The target is a carrier domain-containing protein from Methylocystaceae, and the sequence used may be a single domain of it. The binder is a nanobody (VHH) that sits against a site built from helices and neighbouring loops.

Target sequence: MIETICSAIEDKGHLSVASLALDADLYAAGLSPFAAIQVMLELERRLDVEFPKSMLNRRSMATIGMIASLLGALQADAGRLQAA

Starting nanobody: EVQLVESGGGLVQPGGSLTLSCAASGSIFRILMMAWYRQAPGKKRELVAGITDSGDMNYMDSVKGRFTISRDNAKNSVYLQMNSLRAEDTAVYYCTAALATVERSRFREYWGQGTLVTVSS

A model of the two together, with the target as the first chain:
């Protein structure tokens, strides 16, 4: 999970995150608003999830840890739907 | 249902100009961003330019200073002004949007069918 998030940020966000703590503010570290949306779209593609429109505010994407928590919740919901 | 309709593609000489347009239609709740991608024969699809709901813009390096993205929020539309066109700009250009509809609880990525731009002497 974390490796996928960091890879997406580096690929689409043009930001090196290997040394960032999970609670480091990505926007303060240089992630632009456009890049954050691109990272989100890339994560949807790589993990086969869809972000809820209520979760797309900038605060939900502010740290690697928040992104990981959000994706974990989305994968749990998708797994229940898929398993049915 | 959401549709993205591109227009403005065509044949143009090197050094020429072209304006691409894309309109999103449907029961749209919120558009987070609109962008242009392009794909040349035998190459990977690449982001050309994008613009967010807050007006933040992004361009690939090879088009900076030549291409300008803009949007009209009232029409849910995005435009790409392409100047000083080169042979390597030849590609199918795809409009894309990250948006949520009124009916769905989830944000999704939508794509147009593409418009061909050919830069040839």
């Amino acid at each position: 999970m974390i490796e996928t998030i960091c890879s997406a940020i580096e690929d689409k966000g043009h930001l090196s995150v290997a040394s960032l703590a999970l609670d480091a503010d990505l926007y303060a570290a240089g992630l632009s608003p456009f890049a954050a949306i691109q990272v989100m779209l890339e994560l949807e593609r790589r993990l086969d999830v869809e972000f809820p429109k209520s979760m797309l505010n900038r605060r939900s994407m502010a740290t690697i840890g928040m992104i990981a928590s959000l994706l974990g919740a989305l994968q749990a919901d998708a797994g229940r739907l898929q398993a049915a | 249902e959401v549709q993205l309709v591109e227009s403005g593609g065509g044949l143009v000489q090197p050094g020429g100009s072209l304006t691409l347009s894309c309109a999103a239609s449907g029961s749209i709740f919120r558009i987070l961003m609109m962008a242009w991608y392009r794909q040349a024969p035998g190459k990977k699809r690449e982001l050309v330019a994008g613009i967010t709901d807050s007006g933040d813009m992004n361009y690939m390096d090879s088009v900076k200073g030549r291409f300008t993205i803009s949007r009209d929020n009232a029409k849910n539309s995005v435009y790409l002004q392409m100047n000083s066109l080169r042979a390597e700009d030849t590609a199918v250009y795809y409009c894309t949007a990250a948006l949520a509809t009124v009916e769905r609880s989830r944000f999704r990525e939508y794509w147009g069918q593409g418009t061909l731009v050919t830069v040839s002497s």

Residues are numbered sequentially along each chain, not by an antibody scheme. The target site has a hydrophobic part (P33, F34, I37, M40, L41, F51, P52 and L56) alongside polar and charged residues (S32, Q38, E44, R45, E50 and K53). In the starting design, which is the first lead, the binder's M33, L47, T52 and N58 gather around target F34, while CDR3 reaches L41, E50, K53 and L56. All structures and outcomes here come from computational prediction, not from laboratory measurement.

## Variant 1

V102D+R104E, both in CDR3, is predicted to be harmless, ranking about level with the start. Position 102 only grazes target K53 as either valine or aspartate. Position 104 hydrogen-bonds to K53 through its backbone, which may be why reversing its charge matters little. Neither change is kept.

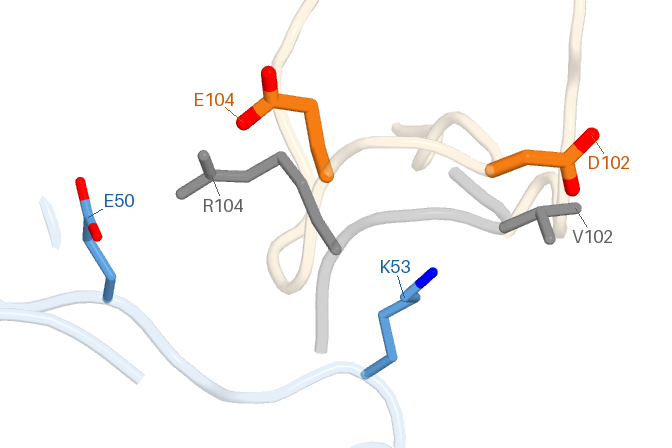
R104E and V102D near target E50 and K53, with old side chains in gray, new ones in orange and target residues in blue. Throughout, dashed lines are the polar contacts of just the one model drawn; the text counts only contacts that most of the models share.

## Variant 2

D56W+F107H ranks lower than the start and is dropped. In CDR2, D56 lies against target P33 and hydrogen-bonds to the backbone of F34; in CDR3, F107 rests on target L41 and L56. The variant has no reliably predicted pose. Bulk at 56 or a more polar ring at 107 could be responsible.

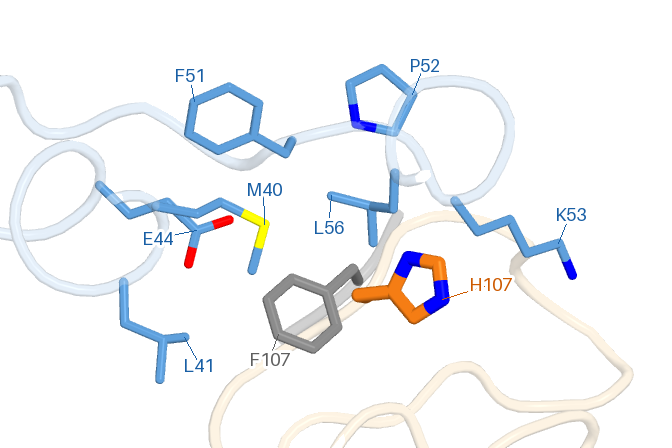
F107H, overlaid on the earlier design's pose, with target M40, L41, F51 and L56 among the residues shown.

## Variant 3

The CDR3 pair S105D+F107L is a better predicted binder and becomes the current lead. D105 keeps serine's backbone hydrogen bond with target K53, and now also lies against that lysine and forms a salt bridge to it. L107 retains the contacts with target L41 and L56, reaches M40, and gains a backbone hydrogen bond with F51. The smaller leucine may let the loop settle closer, though the gain cannot be assigned to either change alone.

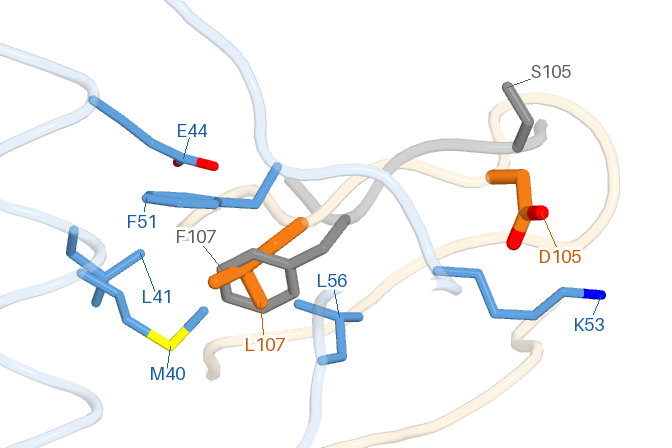
F107L and S105D with target M40, L41, F51, K53 and L56.

## Variant 4

G50V+N58V, in CDR2, ranks far lower than the current lead. Beforehand, the binder's G50 just brushes target F34, and N58 sits against the same residue. Afterwards the nanobody cannot be placed with confidence. Branched valines may crowd the space that F34 occupies, particularly where glycine has no side chain at all.

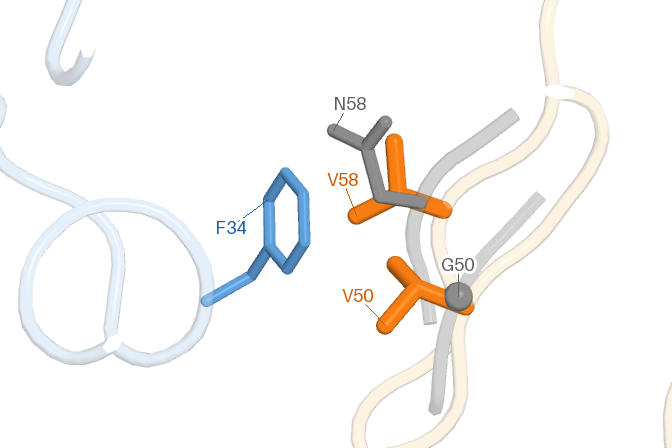
G50V and N58V beside target F34.

## Variant 5

L32F+R108V is predicted to be very harmful. In the current lead, L32 in CDR1 touches target L56, and R108 in CDR3 forms a salt bridge with target E50. Valine cannot make that charge pair, and phenylalanine may be too large beside L56. Both explanations are tentative, since the variant's pose is uncertain.

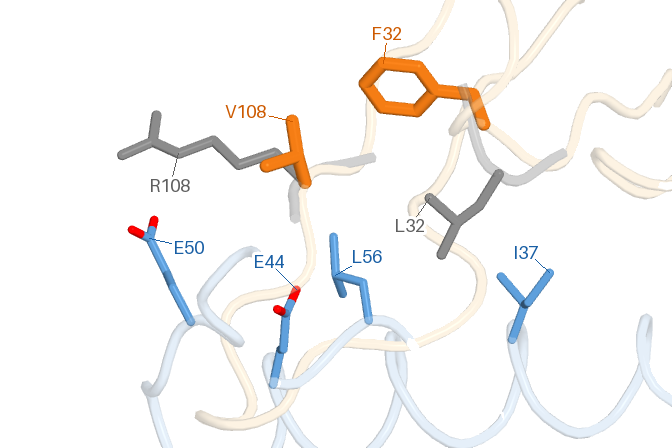
R108V and L32F, superimposed on the earlier design's pose, with target I37, E44, E50 and L56.

## Variant 6

D105Q+R106T, in CDR3, ranks far higher and takes over as the current lead. Q105 trades the salt bridge to target K53 for a neutral hydrogen bond, keeping the backbone pairing. R106 lies on target E50 and P52 and bonds to the E50 backbone; T106 also hydrogen-bonds to E50 and extends the contact to F51. Glutamine's longer reach or threonine's compact fit could help, but this pair does not separate them.

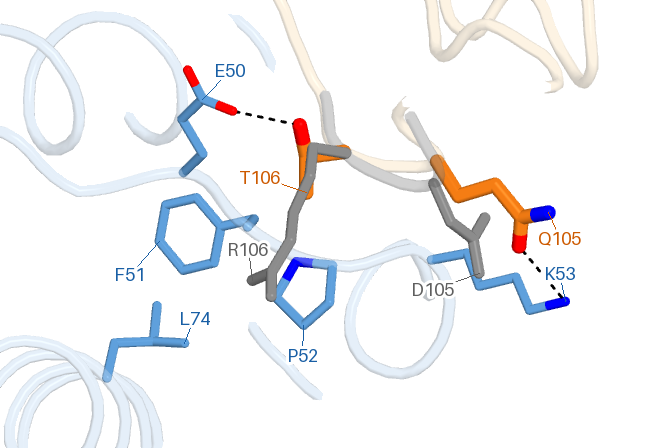
R106T and D105Q with target E50, F51, P52 and K53.

## Variant 7

T106R+E109R, also in CDR3, is a poorer predicted binder. Arginine at 106 gives up the hydrogen bond to target E50 and the contact with F51. At 109, the salt bridge to target R45 disappears, while contact with L41 remains. A new hydrogen bond from R109 to target Q38 and a contact between L107 and target E44 apparently fail to compensate. Placing a positive charge near R45 is a plausible cost.

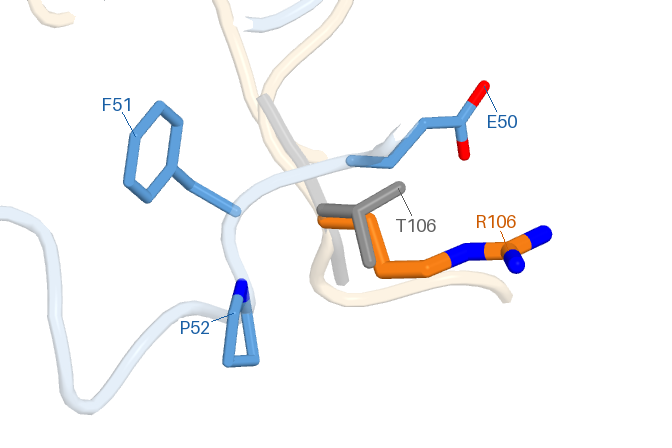
T106R beside target E50, F51 and P52.

## Variant 8

D56S+E109R ranks far worse than the current lead. S56 still touches target P33 but no longer bonds to the F34 backbone. R109 again exchanges the R45 salt bridge for a hydrogen bond to Q38, and L107 again reaches target E44. The shared charge reversal is a likely liability, and the steeper fall than in variant 7 suggests that serine is also a poor substitute at 56.

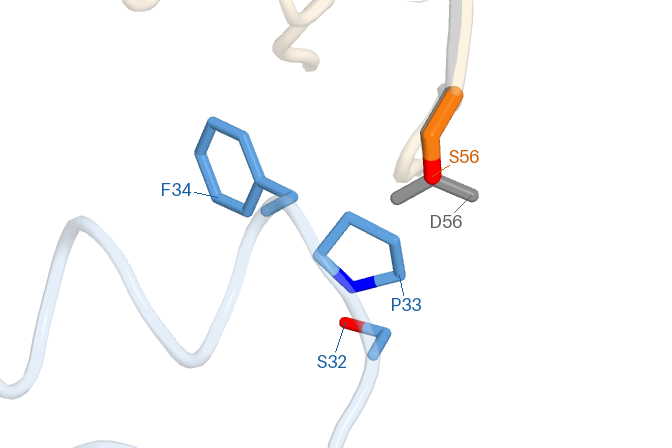
D56S next to target S32, P33 and F34.

## Variant 9

N58F+L107Y is a much poorer predicted binder. The changes put aromatic rings where N58 meets target F34 and where L107 nestles among target M40, L41 and L56. No dependable pose emerges. Tyrosine may be too large and polar for that hydrophobic patch, disturbing the backbone bond to F51, though crowding at 58 could also contribute.

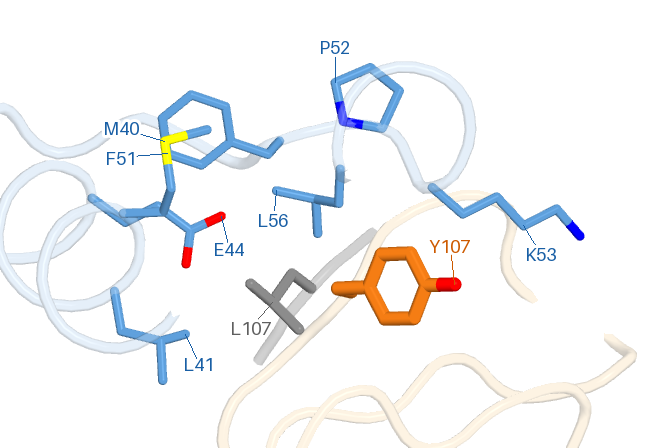
L107Y among target residues including M40, L41, F51 and L56.

## Variant 10

T106R alone ranks about the same as the current lead, which keeps T106. Arginine stays against target E50 and P52, and losing the E50 hydrogen bond and F51 contact costs little. This points to D105Q as the main source of the gain in variant 6, and to E109R as the main source of the loss in variant 7.

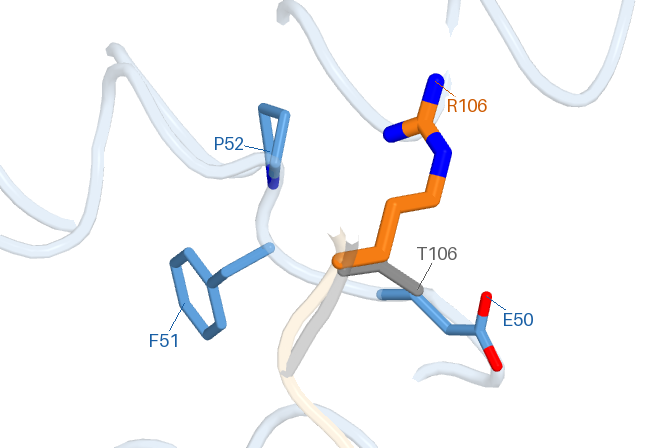
T106R with target E50, F51 and P52.

## Variant 11

R104H, in CDR3, is predicted to be harmless but brings no gain and is not kept. In the current lead R104 forms a salt bridge with target E50, whereas histidine makes no consistent contact with the target. The bridge seems dispensable, as charge pairs exposed to water often are.

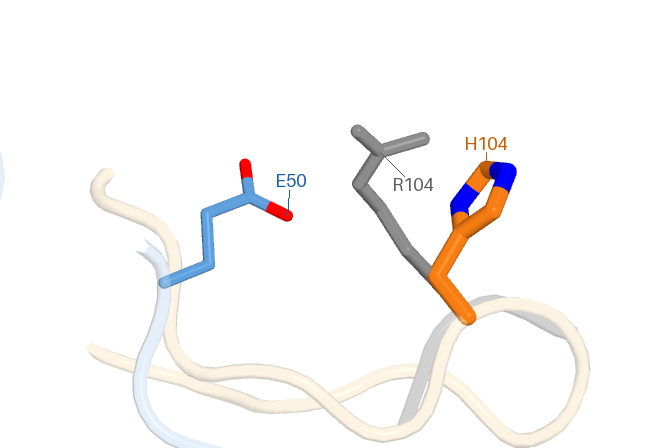
R104H and target E50.

## Variant 12

R108K leaves the ranking essentially unchanged, so R108 stays. The arginine lies against target E50, and lysine forms a salt bridge with it. Both offer a long, positively charged side chain to an acidic neighbour, which probably makes them interchangeable here.

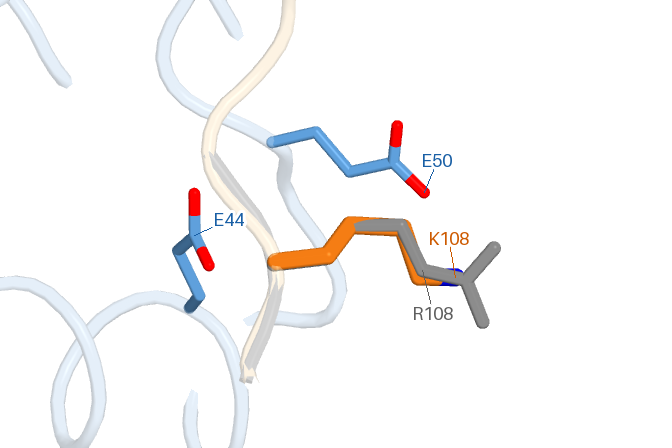
R108K near target E44 and E50.

## Variant 13

N58L+Q105E ranks lower. Leucine at 58 maintains contact with target F34. E105 keeps the backbone pairing with target K53 but replaces glutamine's additional hydrogen bond with a salt bridge. Together with variant 6, this suggests that a neutral amide suits 105 better than an acid, perhaps because a charge is costlier to strip of water. N58L may share the blame.

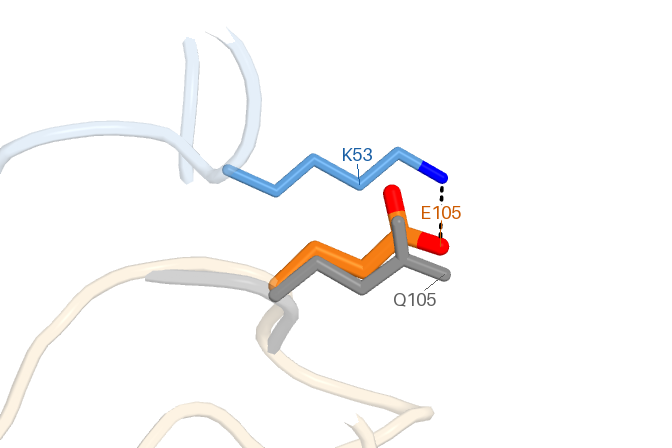
Q105E beside target K53.

## Variant 14

M33L+N58E, in CDR1 and CDR2, is predicted to be harmless, and the current lead stands. Leucine covers target F34 and I37 as methionine does. E58 stays against F34 and adds a hydrogen bond to target S32, while the binder's D56 loses its bond to the F34 backbone. The gain and loss may cancel, or both may be minor.

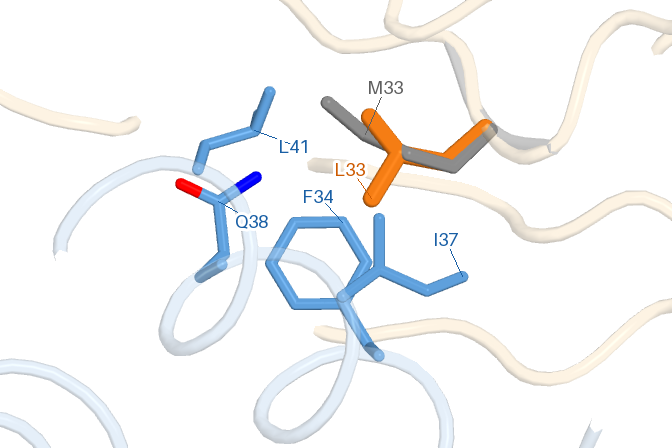
M33L with target F34, I37, Q38 and L41.

## Variant 15

M33L+D56N ranks worse. L33 again meets target F34 and I37, and N56 preserves both the P33 contact and the bond to the F34 backbone. Elsewhere, the binder's A35 loses touch with F34 and L107 gains target E44. These contacts do not clearly explain the drop. Since M33L is tolerated in variant 14, removing the charge at 56 is the likelier cause.

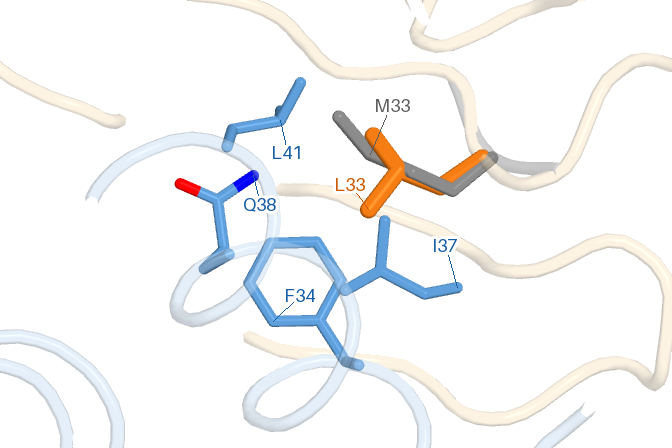
M33L shown against target F34, I37, Q38 and L41.

## Variant 16

A100V, in CDR3, is predicted to be helpful and is carried into the current lead. Alanine only skims target L56, and valine lightly touches both K53 and L56. The gain belongs to this single change, although such faint contacts say little about why. The larger, branched side chain may fill a small gap or steady the loop.

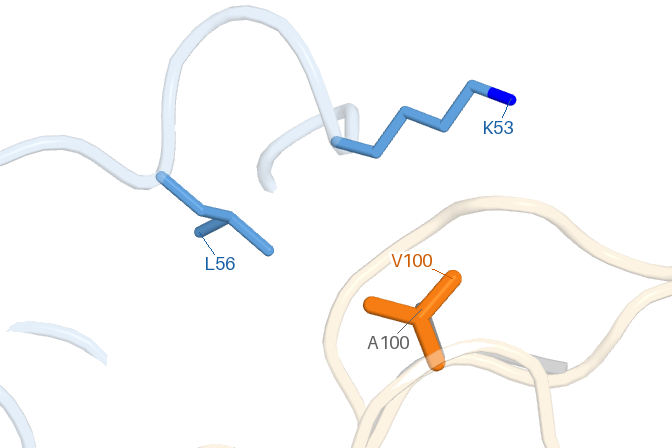
A100V near target K53 and L56.

## Variant 17

L32F+R108Y ranks far lower than the current lead. L32 normally rests on target L56 and R108 on target E50, but the variant's placement is too uncertain to read new contacts. As in variant 5, a larger residue at 32 comes with loss of the positive charge at 108, so either or both could be responsible.

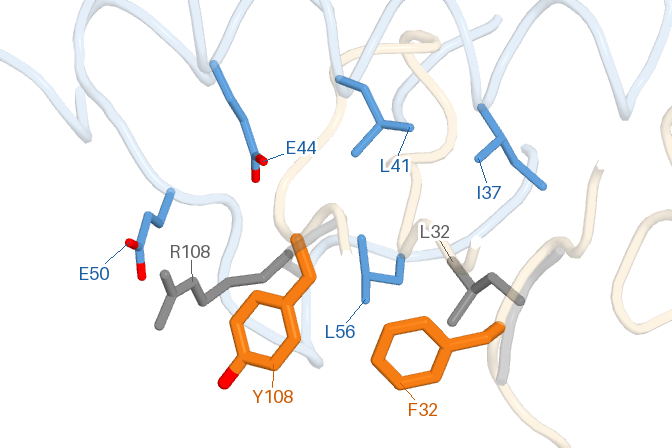
R108Y and L32F, overlaid on the earlier design's pose, with target I37, L41, E44, E50 and L56.

## The final design

Variant 16 is the best overall, differing from the start by A100V+S105Q+R106T+F107L, all in CDR3. It ranks far higher than the start, and its interface is predicted with confidence.

Final nanobody: EVQLVESGGGLVQPGGSLTLSCAASGSIFRILMMAWYRQAPGKKRELVAGITDSGDMNYMDSVKGRFTISRDNAKNSVYLQMNSLRAEDTAVYYCTAALVTVERQTLREYWGQGTLVTVSS

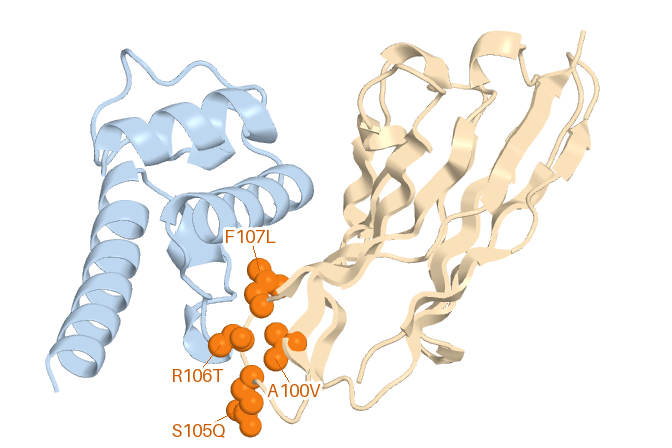
The final complex, with the target in pale blue, the binder in pale orange and side chains that differ from the start as orange spheres.

## What this target wants from a binder

The predictions favor a CDR3 whose backbone pairs with target F51 and K53, through binder positions 107 and 105. The preferred side chains are leucine at 107, against target M40, L41 and L56, and neutral glutamine at 105, beside K53. Valine is favored over alanine at 100, and glutamate at 109 complements target R45. There is more freedom near target E50: binder position 104 accepts histidine, 106 takes threonine or arginine, and 108 takes arginine or lysine.

Around target F34 and I37, the predictions favor keeping the starting arrangement of the binder: methionine at 33 (leucine may also serve), glycine at 50, aspartate at 56 and a polar residue such as asparagine or glutamate at 58.

They disfavor a positive charge at 109 and replacement of D56. Variants with aromatic residues introduced at 32, 56, 58 or 107, valines at 50 and 58, or no positive charge at 108 also rank lower, though these warnings all rest on paired changes. An added salt bridge is not in itself a sign of better predicted binding; side chains sized to the hydrophobic surface, with the backbone pairing intact, appear to be the safer guide.